# Reading an antibody interface with ThiS

Target, the bacterial sulfur carrier protein ThiS (residues unprefixed): MNIVVNGCERDVPEDVTVADLIKLVGHAPDGRGIAAARNGEVVNRHRWGATAVEEGDRVEILGAVQGG

Starting antibody Fv (heavy chain H:, light chain L:, each numbered sequentially): VH: EVQLVESGGGLVQPGGSLKLSCAASGFTLGNYWIHWVRQASGKGLEWVGRIERKSNSGATAYAASMRGRLTISRDDSKNTAFLQMNSLKSDDTAMYYCVIEKDVVFDQWGQGTLVTVSS VL: DIVMTQSPLSLSVTPGEPASISCRSSQSLLDDDDGNHLEWYLQKPGQSPQPLIYLISKRVSGVPDRFSGSGSGTDFTLKIIRVEAEDAGTYYCMQLGPKSETFGQGTRLEIK

Predicted structure:
């Protein structure tokens, strides 16, 4: 399926979760200092693995977040 | 069509064991976190536990009241999840639902399987 | 475990009138990196539960806009602007967290 990750088009397998995308693009193995949003909605870290990505989704993955 | 069907419920004596099954059809169960929720007759909903998808390590979590007596497992090759219940007590009598979590919502529920613990 | 406490436990409403259901958590449900989700579910008589609201205030697809959720911290509210006959059933709040999920005890809504 085709999605947008951090403004760039990507072709990813079906069944990909936000957790899977973070592994592909993030540098922190445990996910610390990373924030994620899908289609403008924040996805909490404990639910990254429960959040499936669909065709045409826009996912934003940000590095370490100050203060938070 | 998308369905979740629970099975394996029945009458069991206190101290006994049961293994419940949750079979999915019309979709790939392996893509989802799976929860078990129970409801005693005329009572509210009670979350029992969950199992994550294998790509998240297949980690489990359980309600504090249920820890040590339950094991949740999945066999994605059979499109099925399981709830092993041990040391059953009369207050475990309830309808047991299998539920998938989609988009952080308990989206698809089965119709439930009844467990009766009675001497 | 986080305890979710609903009030009232039973509510009887005339069609077209508003309804309000409160949910209080035993711990703050903060919306940060490890914050907990707060959701609302409806169980109609003889049916499995169905989702209504997620992320405190977002309606699940297909849920009428007469339903709204609000709150923060420990205090959350589900409101129905104009109750309809089809709204009858038991409403549950639920928190989803890193360690466990917890339902409130339920609020039964009857239509006069």
């Amino acid at each position: 399926m085709n999605i947008v990750v951090n403004g760039c088009e990507r072709d990813v397998p079906e069944d990909v979760t936000v957790a899977d995308l973070i592994k592909l693009v993030g540098h922190a193995p445990d996910g610390r200092g990373i924030a994620a949003a899908r289609n403008g909605e924040v996805v909490n870290r404990h639910r990254w693995g429960a959040t499936a990505v669909e065709e045409g989704d826009r996912v934003e993955i940000l590095g370490a977040v100050q203060g938070g | 069509e998308v369905q979740l069907v629970e099975s394996g419920g029945g009458l069991v004596q206190p101290g006994g064991s049961l293994k419940l099954s949750c079979a999915a059809s019309g979709f790939t169960l392996g893509n989802y976190w799976i929860h078990w929720v129970r409801q005693a007759s005329g009572k509210g909903l009670e979350w029992v536990g969950r199992i994550e998808r294998k790509s998240n390590s297949g980690a489990t979590a359980y309600a504090a009241s249920m820890r040590g007596r339950l094991t949740i497992s999945r066999d994605d090759s059979k499109n099925t999840a399981f709830l092993q219940m041990n040391s059953l007590k009369s207050d475990d009598t309830a309808m047991y639902y299998c539920v998938i979590e989609k988009d952080v919502v308990f989206d698809q529920w089965g119709q439930g399987t009844l467990v009766t613990v009675s001497s | 475990d986080i305890v979710m406490t609903q009030s009232p436990l039973s509510l009887s409403v005339t069609p077209g009138e508003p309804a309000s259901i409160s949910c209080r958590s035993s711990q703050s449900l903060l919306d940060d990196d490890d914050g907990n989700h707060l959701e609302w579910y409806l169980q109609k008589p003889g049916q499995s539960p169905q989702p209504l609201i997620y992320l405190i205030s977002k309606r699940v697809s297909g849920v009428p806009d007469r339903f709204s959720g609000s709150g923060s911290g420990t205090d959350f509210t589900l409101k129905i602007i104009r109750v309809e006959a089809e709204d009858a059933g038991t409403y549950y709040c639920m928190q989803l967290g890193p360690k466990s999920e917890t339902f409130g005890q339920g609020t039964r809504l009857e239509i006069k």

All structures and effects on binding here are computed, and none has been tested experimentally.

## The heavy-chain loops and CDR-L3

Q: What does H:p.Trp33His do in CDR-H1?

A: The predicted effect is strongly negative, so the starting design remains the reference, the best design so far. H:Trp33 lies against Arg47, Gly49 and Ala50 and hydrogen-bonds to the Gly49 backbone. The mutant cannot be modeled reliably, but histidine is probably too small to cover that surface.

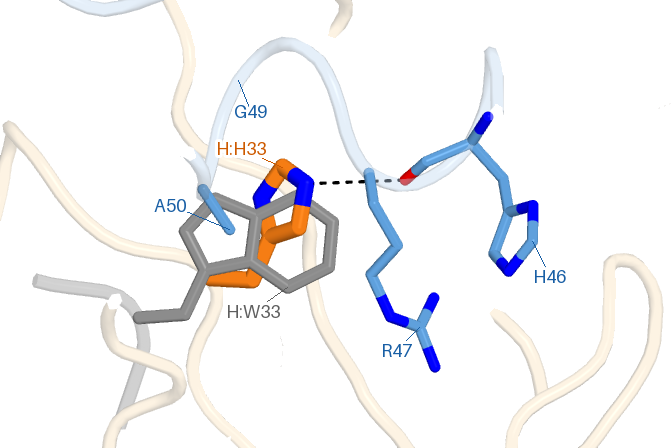
H:p.Trp33His, with the old side chain gray, the new one orange, and target His46, Arg47, Gly49 and Ala50 blue. Here and below, any dashes link polar atoms that lie close in one sampled model; only those that persist from model to model count as bonds in the text.

Q: How does a longer acid, H:p.Asp103Glu, fare in CDR-H3?

A: It comes out behind in the prediction and is dropped. H:Asp103 forms a salt bridge with Arg38 while sitting near the like-charged Glu54. Glutamate's placement is uncertain; its extra reach may upset this balance of attraction and repulsion.

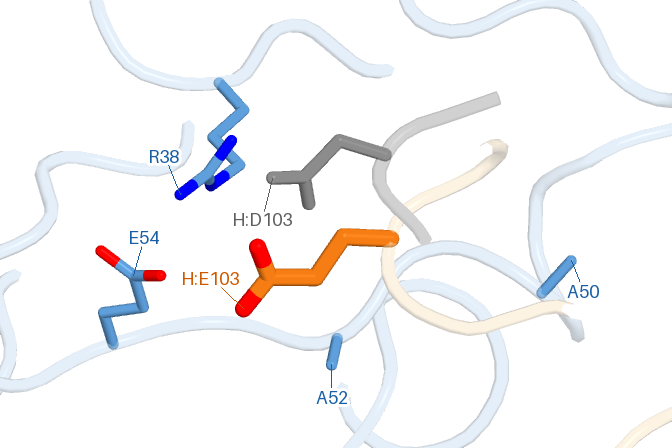
H:p.Asp103Glu with target Arg38 and Glu54.

Q: What follows from L:p.Pro98Asp in CDR-L3?

A: Computed binding goes down, and proline stays. Both residues rest against His46, and the mutant even adds a hydrogen bond from the L:Leu96 backbone to His46. The contacts do not explain the loss, though proline's rigidity may help shape the loop.

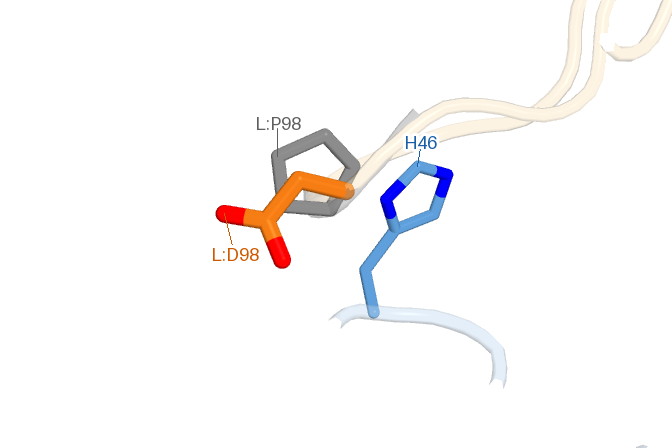
L:p.Pro98Asp beside target His46.

## CDR-H2 and CDR-H1

Q: How does H:p.Arg53Trp affect CDR-H2?

A: The calculation strongly disfavors it, leaving the reference unchanged. H:Arg53 hydrogen-bonds to the Asp15 backbone and leans on Thr17. No dependable structure emerges for the mutant, but a rigid, bulky ring plausibly suits this polar patch less than a flexible cation does.

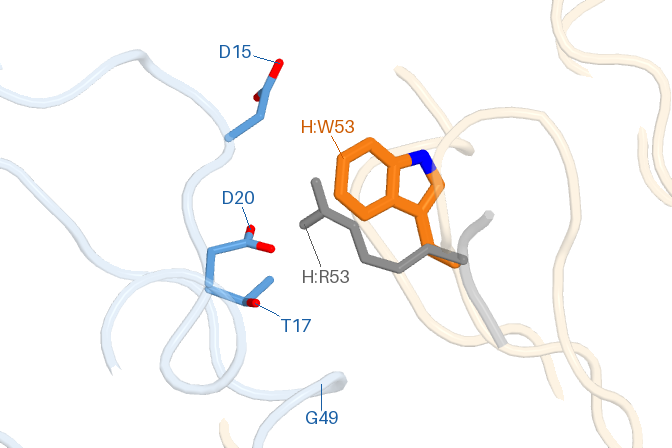
H:p.Arg53Trp with target Asp15, Thr17, Asp20 and Gly49.

Q: What about glutamine at the same position, H:p.Arg53Gln?

A: It is computed to be unfavorable, though less so than tryptophan, and arginine stays. Glutamine only grazes Thr17 and Gly49 and loses the bond to Asp15. Packing also disappears between H:Asn56 and Gly49 and between L:Tyr54 and Glu41. Polarity alone seems insufficient without arginine's reach or charge.

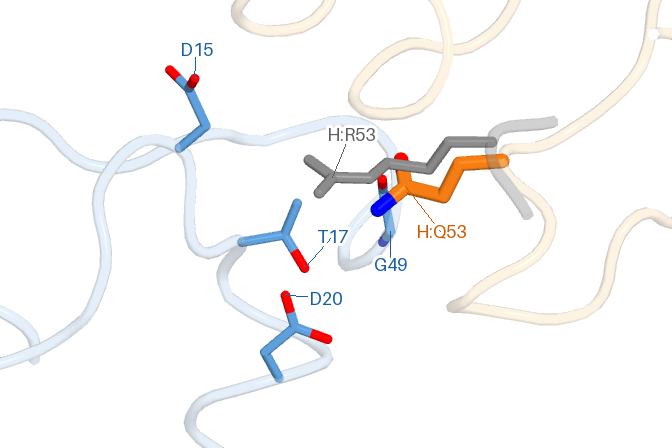
H:p.Arg53Gln with target Asp15, Thr17, Asp20 and Gly49.

Q: What happens with H:p.Arg50Met, also in CDR-H2?

A: Computed binding falls sharply, and the mutant is discarded. H:Arg50 sits close to Arg47, so removing its positive charge might seem helpful. The mutant's arrangement is too uncertain to explain the result; arginine may play a structural role within the antibody.

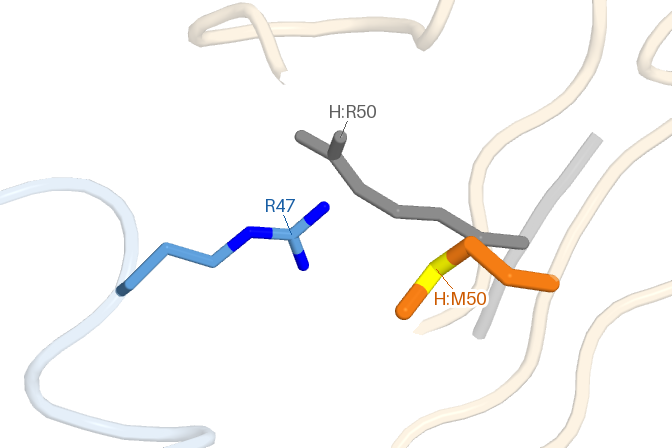
H:p.Arg50Met beside target Arg47.

Q: How does H:p.Asn31Ser fare in CDR-H1?

A: It comes out ahead in the prediction and becomes the reference. Asparagine both presses against Asp15 and hydrogen-bonds to it, whereas serine keeps only the hydrogen bond. A compact hydroxyl may satisfy the carboxylate with less crowding.

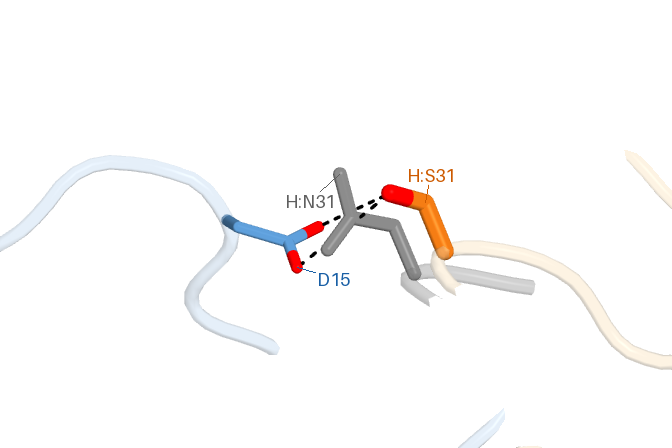
H:p.Asn31Ser beside target Asp15.

Q: What does an aromatic ring, H:p.Arg50Tyr, do in CDR-H2?

A: The predicted effect is strongly negative, so the reference holds. Tyrosine removes the like charge near Arg47, but the mutant has no trustworthy binding geometry. Since methionine also fares badly, H:Arg50 probably supplies something that its target contacts do not reveal.

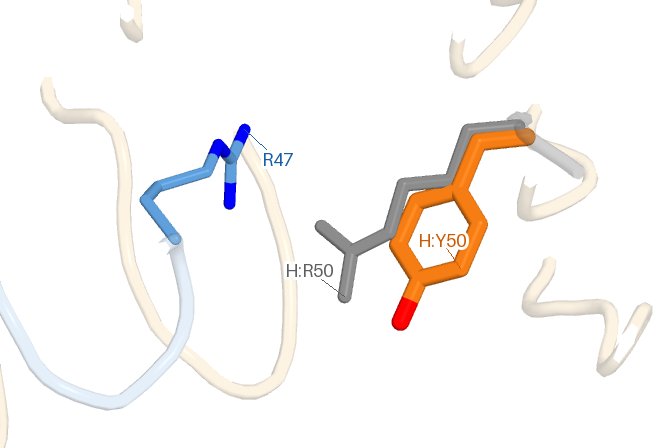
H:p.Arg50Tyr overlaid on the earlier design's pose, with target Arg47.

## The CDR3 loops around His46 and Arg47

Q: What is the effect of H:p.Val104Thr in CDR-H3?

A: Computed binding is about level, and valine is retained. Threonine has a similar branched shape and still touches Arg47, which may explain the tolerance. The salt bridge from L:Asp34 to Arg45 disappears without an evident net cost.

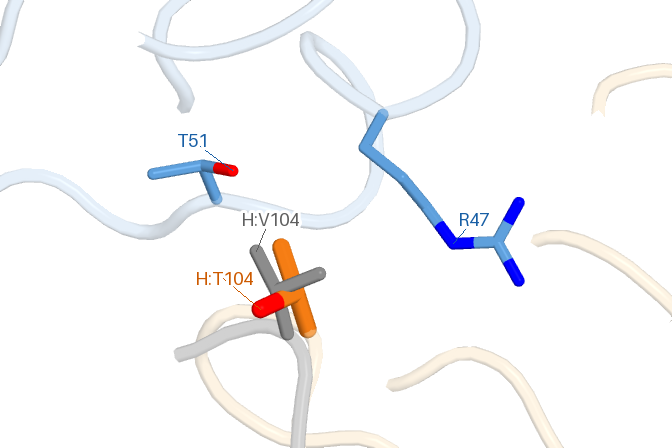
H:p.Val104Thr with target Arg47 and Thr51.

Q: How does L:p.Leu96Phe fare in CDR-L3?

A: The prediction is essentially a tie, so leucine stays. Phenylalanine preserves the packing against Arg47 but lacks the backbone hydrogen bond to His46 that leucine makes in the current reference. The site appears to accept a larger hydrophobic group without rewarding it.

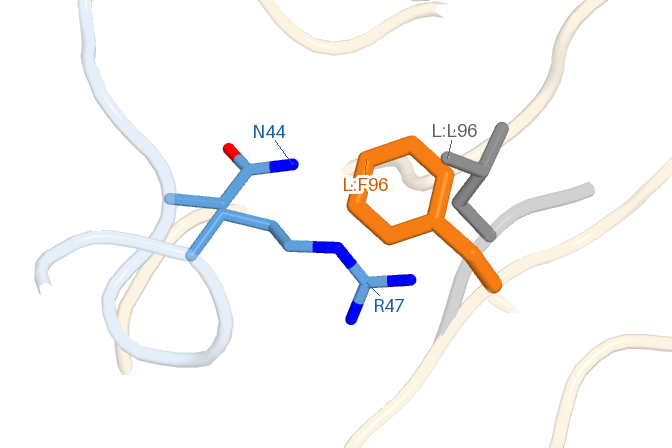
L:p.Leu96Phe with target Asn44 and Arg47.

Q: What does L:p.Pro98Val do in the same loop?

A: The calculation disfavors it, and it is set aside. Valine still contacts His46. L:His37 gains a hydrogen bond to Asn44 and L:Lys58 a salt bridge to Glu41, while the L:Gly35 backbone loses its bond to Asn44 and L:Tyr54 its packing against Glu41. With both aspartate and valine behind, proline's backbone constraint is a plausible advantage.

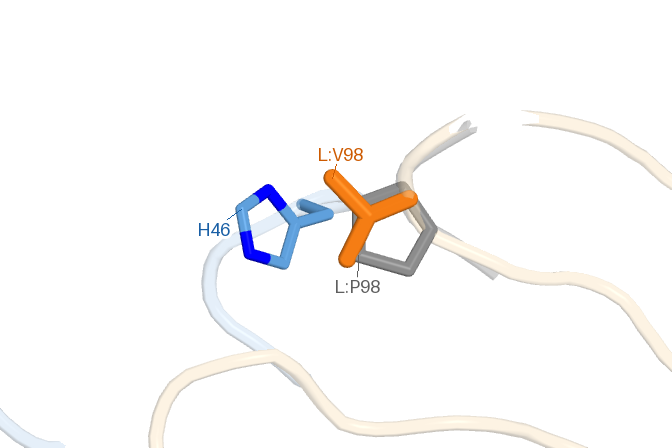
L:p.Pro98Val beside target His46.

Q: What follows from H:p.Glu101Phe in CDR-H3?

A: It comes out far behind in the prediction and is dropped. H:Glu101 lies against Arg47 and forms a salt bridge with it. The mutant cannot be placed with confidence, but phenylalanine cannot pair charges, and losing that pairing is a likely cause.

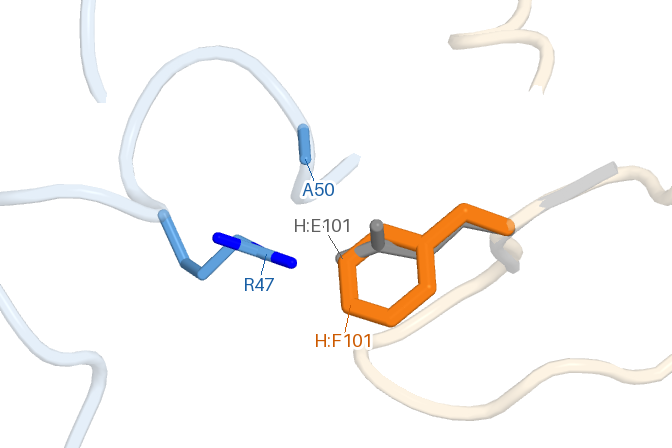
H:p.Glu101Phe overlaid on the earlier design's pose, with target Arg47 and Ala50.

## CDR-L1 and the neighboring framework

Q: How does L:p.His37Ile fare in CDR-L1?

A: Computed binding goes up, and the substitution joins H:Ser31 in the reference. Histidine packs against Asn44, whereas isoleucine reaches His46 as well, perhaps because its branched shape fits better. Elsewhere, the L:Asp32 backbone gains a hydrogen bond to Asn44 and L:Lys58 a salt bridge to Glu41, although H:Val104 loses contact with Arg47.

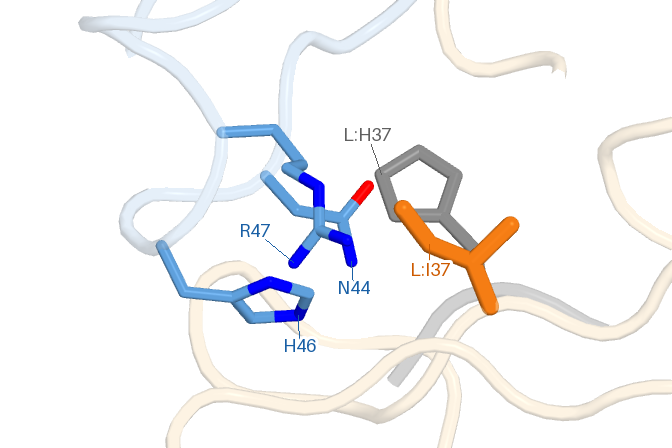
L:p.His37Ile with target Asn44, His46 and Arg47.

Q: What happens with L:p.Gly35Arg in that loop?

A: The predicted effect is neutral, and glycine is kept. Either residue hydrogen-bonds to Asn44 and His46 through its backbone, so the side chain may matter little. Other shifts seem to cancel: L:Asp34 gains packing and a hydrogen bond with His46, and H:Asp103 is no longer near Glu54, but backbone bonds from L:Asp32 to Asn44 and L:Asp33 to Arg45 are lost.

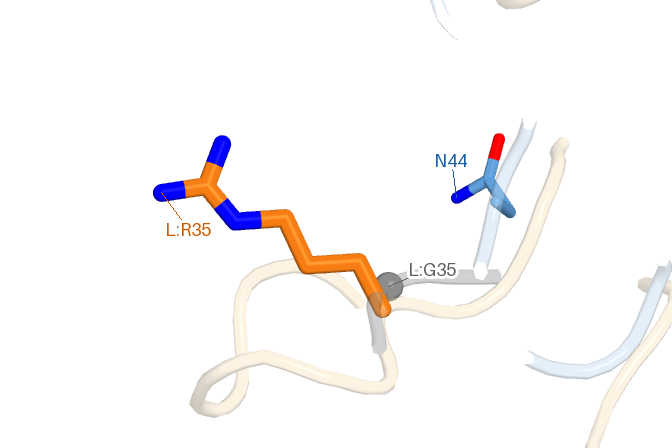
L:p.Gly35Arg beside target Asn44.

Q: What does the framework substitution L:p.Tyr54Arg do?

A: It is computed to be favorable and enters the reference. Tyrosine touches Glu41 and hydrogen-bonds to it, while arginine forms a salt bridge, probably a better match for the carboxylate. H:Asn56 also gains hydrogen bonds to Thr17 and Asp20, and H:Val104 meets Arg47 again, so the benefit may extend beyond the new charge pair.

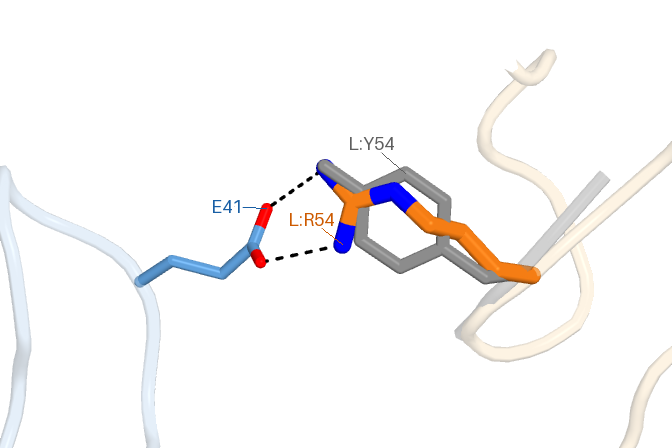
L:p.Tyr54Arg beside target Glu41.

## The whole interface

The best design carries H:p.Asn31Ser/L:p.His37Ile/L:p.Tyr54Arg. It comes out far ahead of the start in the prediction, with moderate confidence in the modeled interface.

Final sequence: VH: EVQLVESGGGLVQPGGSLKLSCAASGFTLGSYWIHWVRQASGKGLEWVGRIERKSNSGATAYAASMRGRLTISRDDSKNTAFLQMNSLKSDDTAMYYCVIEKDVVFDQWGQGTLVTVSS VL: DIVMTQSPLSLSVTPGEPASISCRSSQSLLDDDDGNILEWYLQKPGQSPQPLIRLISKRVSGVPDRFSGSGSGTDFTLKIIRVEAEDAGTYYCMQLGPKSETFGQGTRLEIK

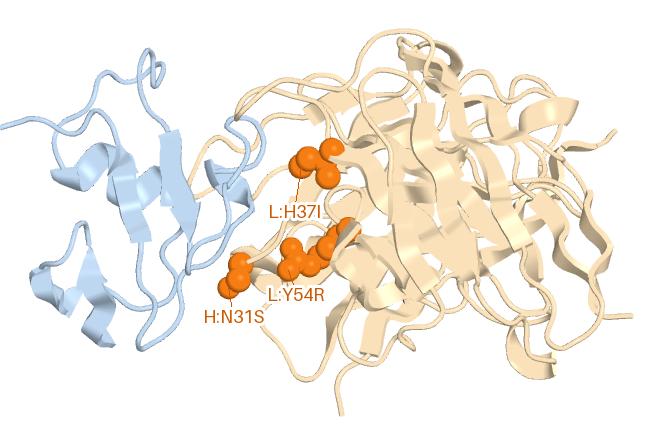
The final complex, with ThiS pale blue, the antibody pale orange, and side chains that differ from the start as orange spheres.

The predictions favor a binder that surrounds Arg47, with acids at H:101 and L:101, tryptophan at H:33, and packing from H:104 and L:96, where threonine and phenylalanine, respectively, are tolerated. Around this center, they favor aspartate at H:103 facing Arg38, arginine at L:54 facing Glu41, and isoleucine at L:37 against Asn44 and His46. Near Asp15, they prefer a small hydrogen-bonding serine at H:31 and a long, positive arginine at H:53.

They argue against shrinking H:Trp33, lengthening H:Asp103, or exchanging H:Glu101 or H:Arg53 for an aromatic ring. They also favor keeping L:Pro98 and H:Arg50, even though the first makes a contact that other residues can reproduce and the second sits beside a like charge.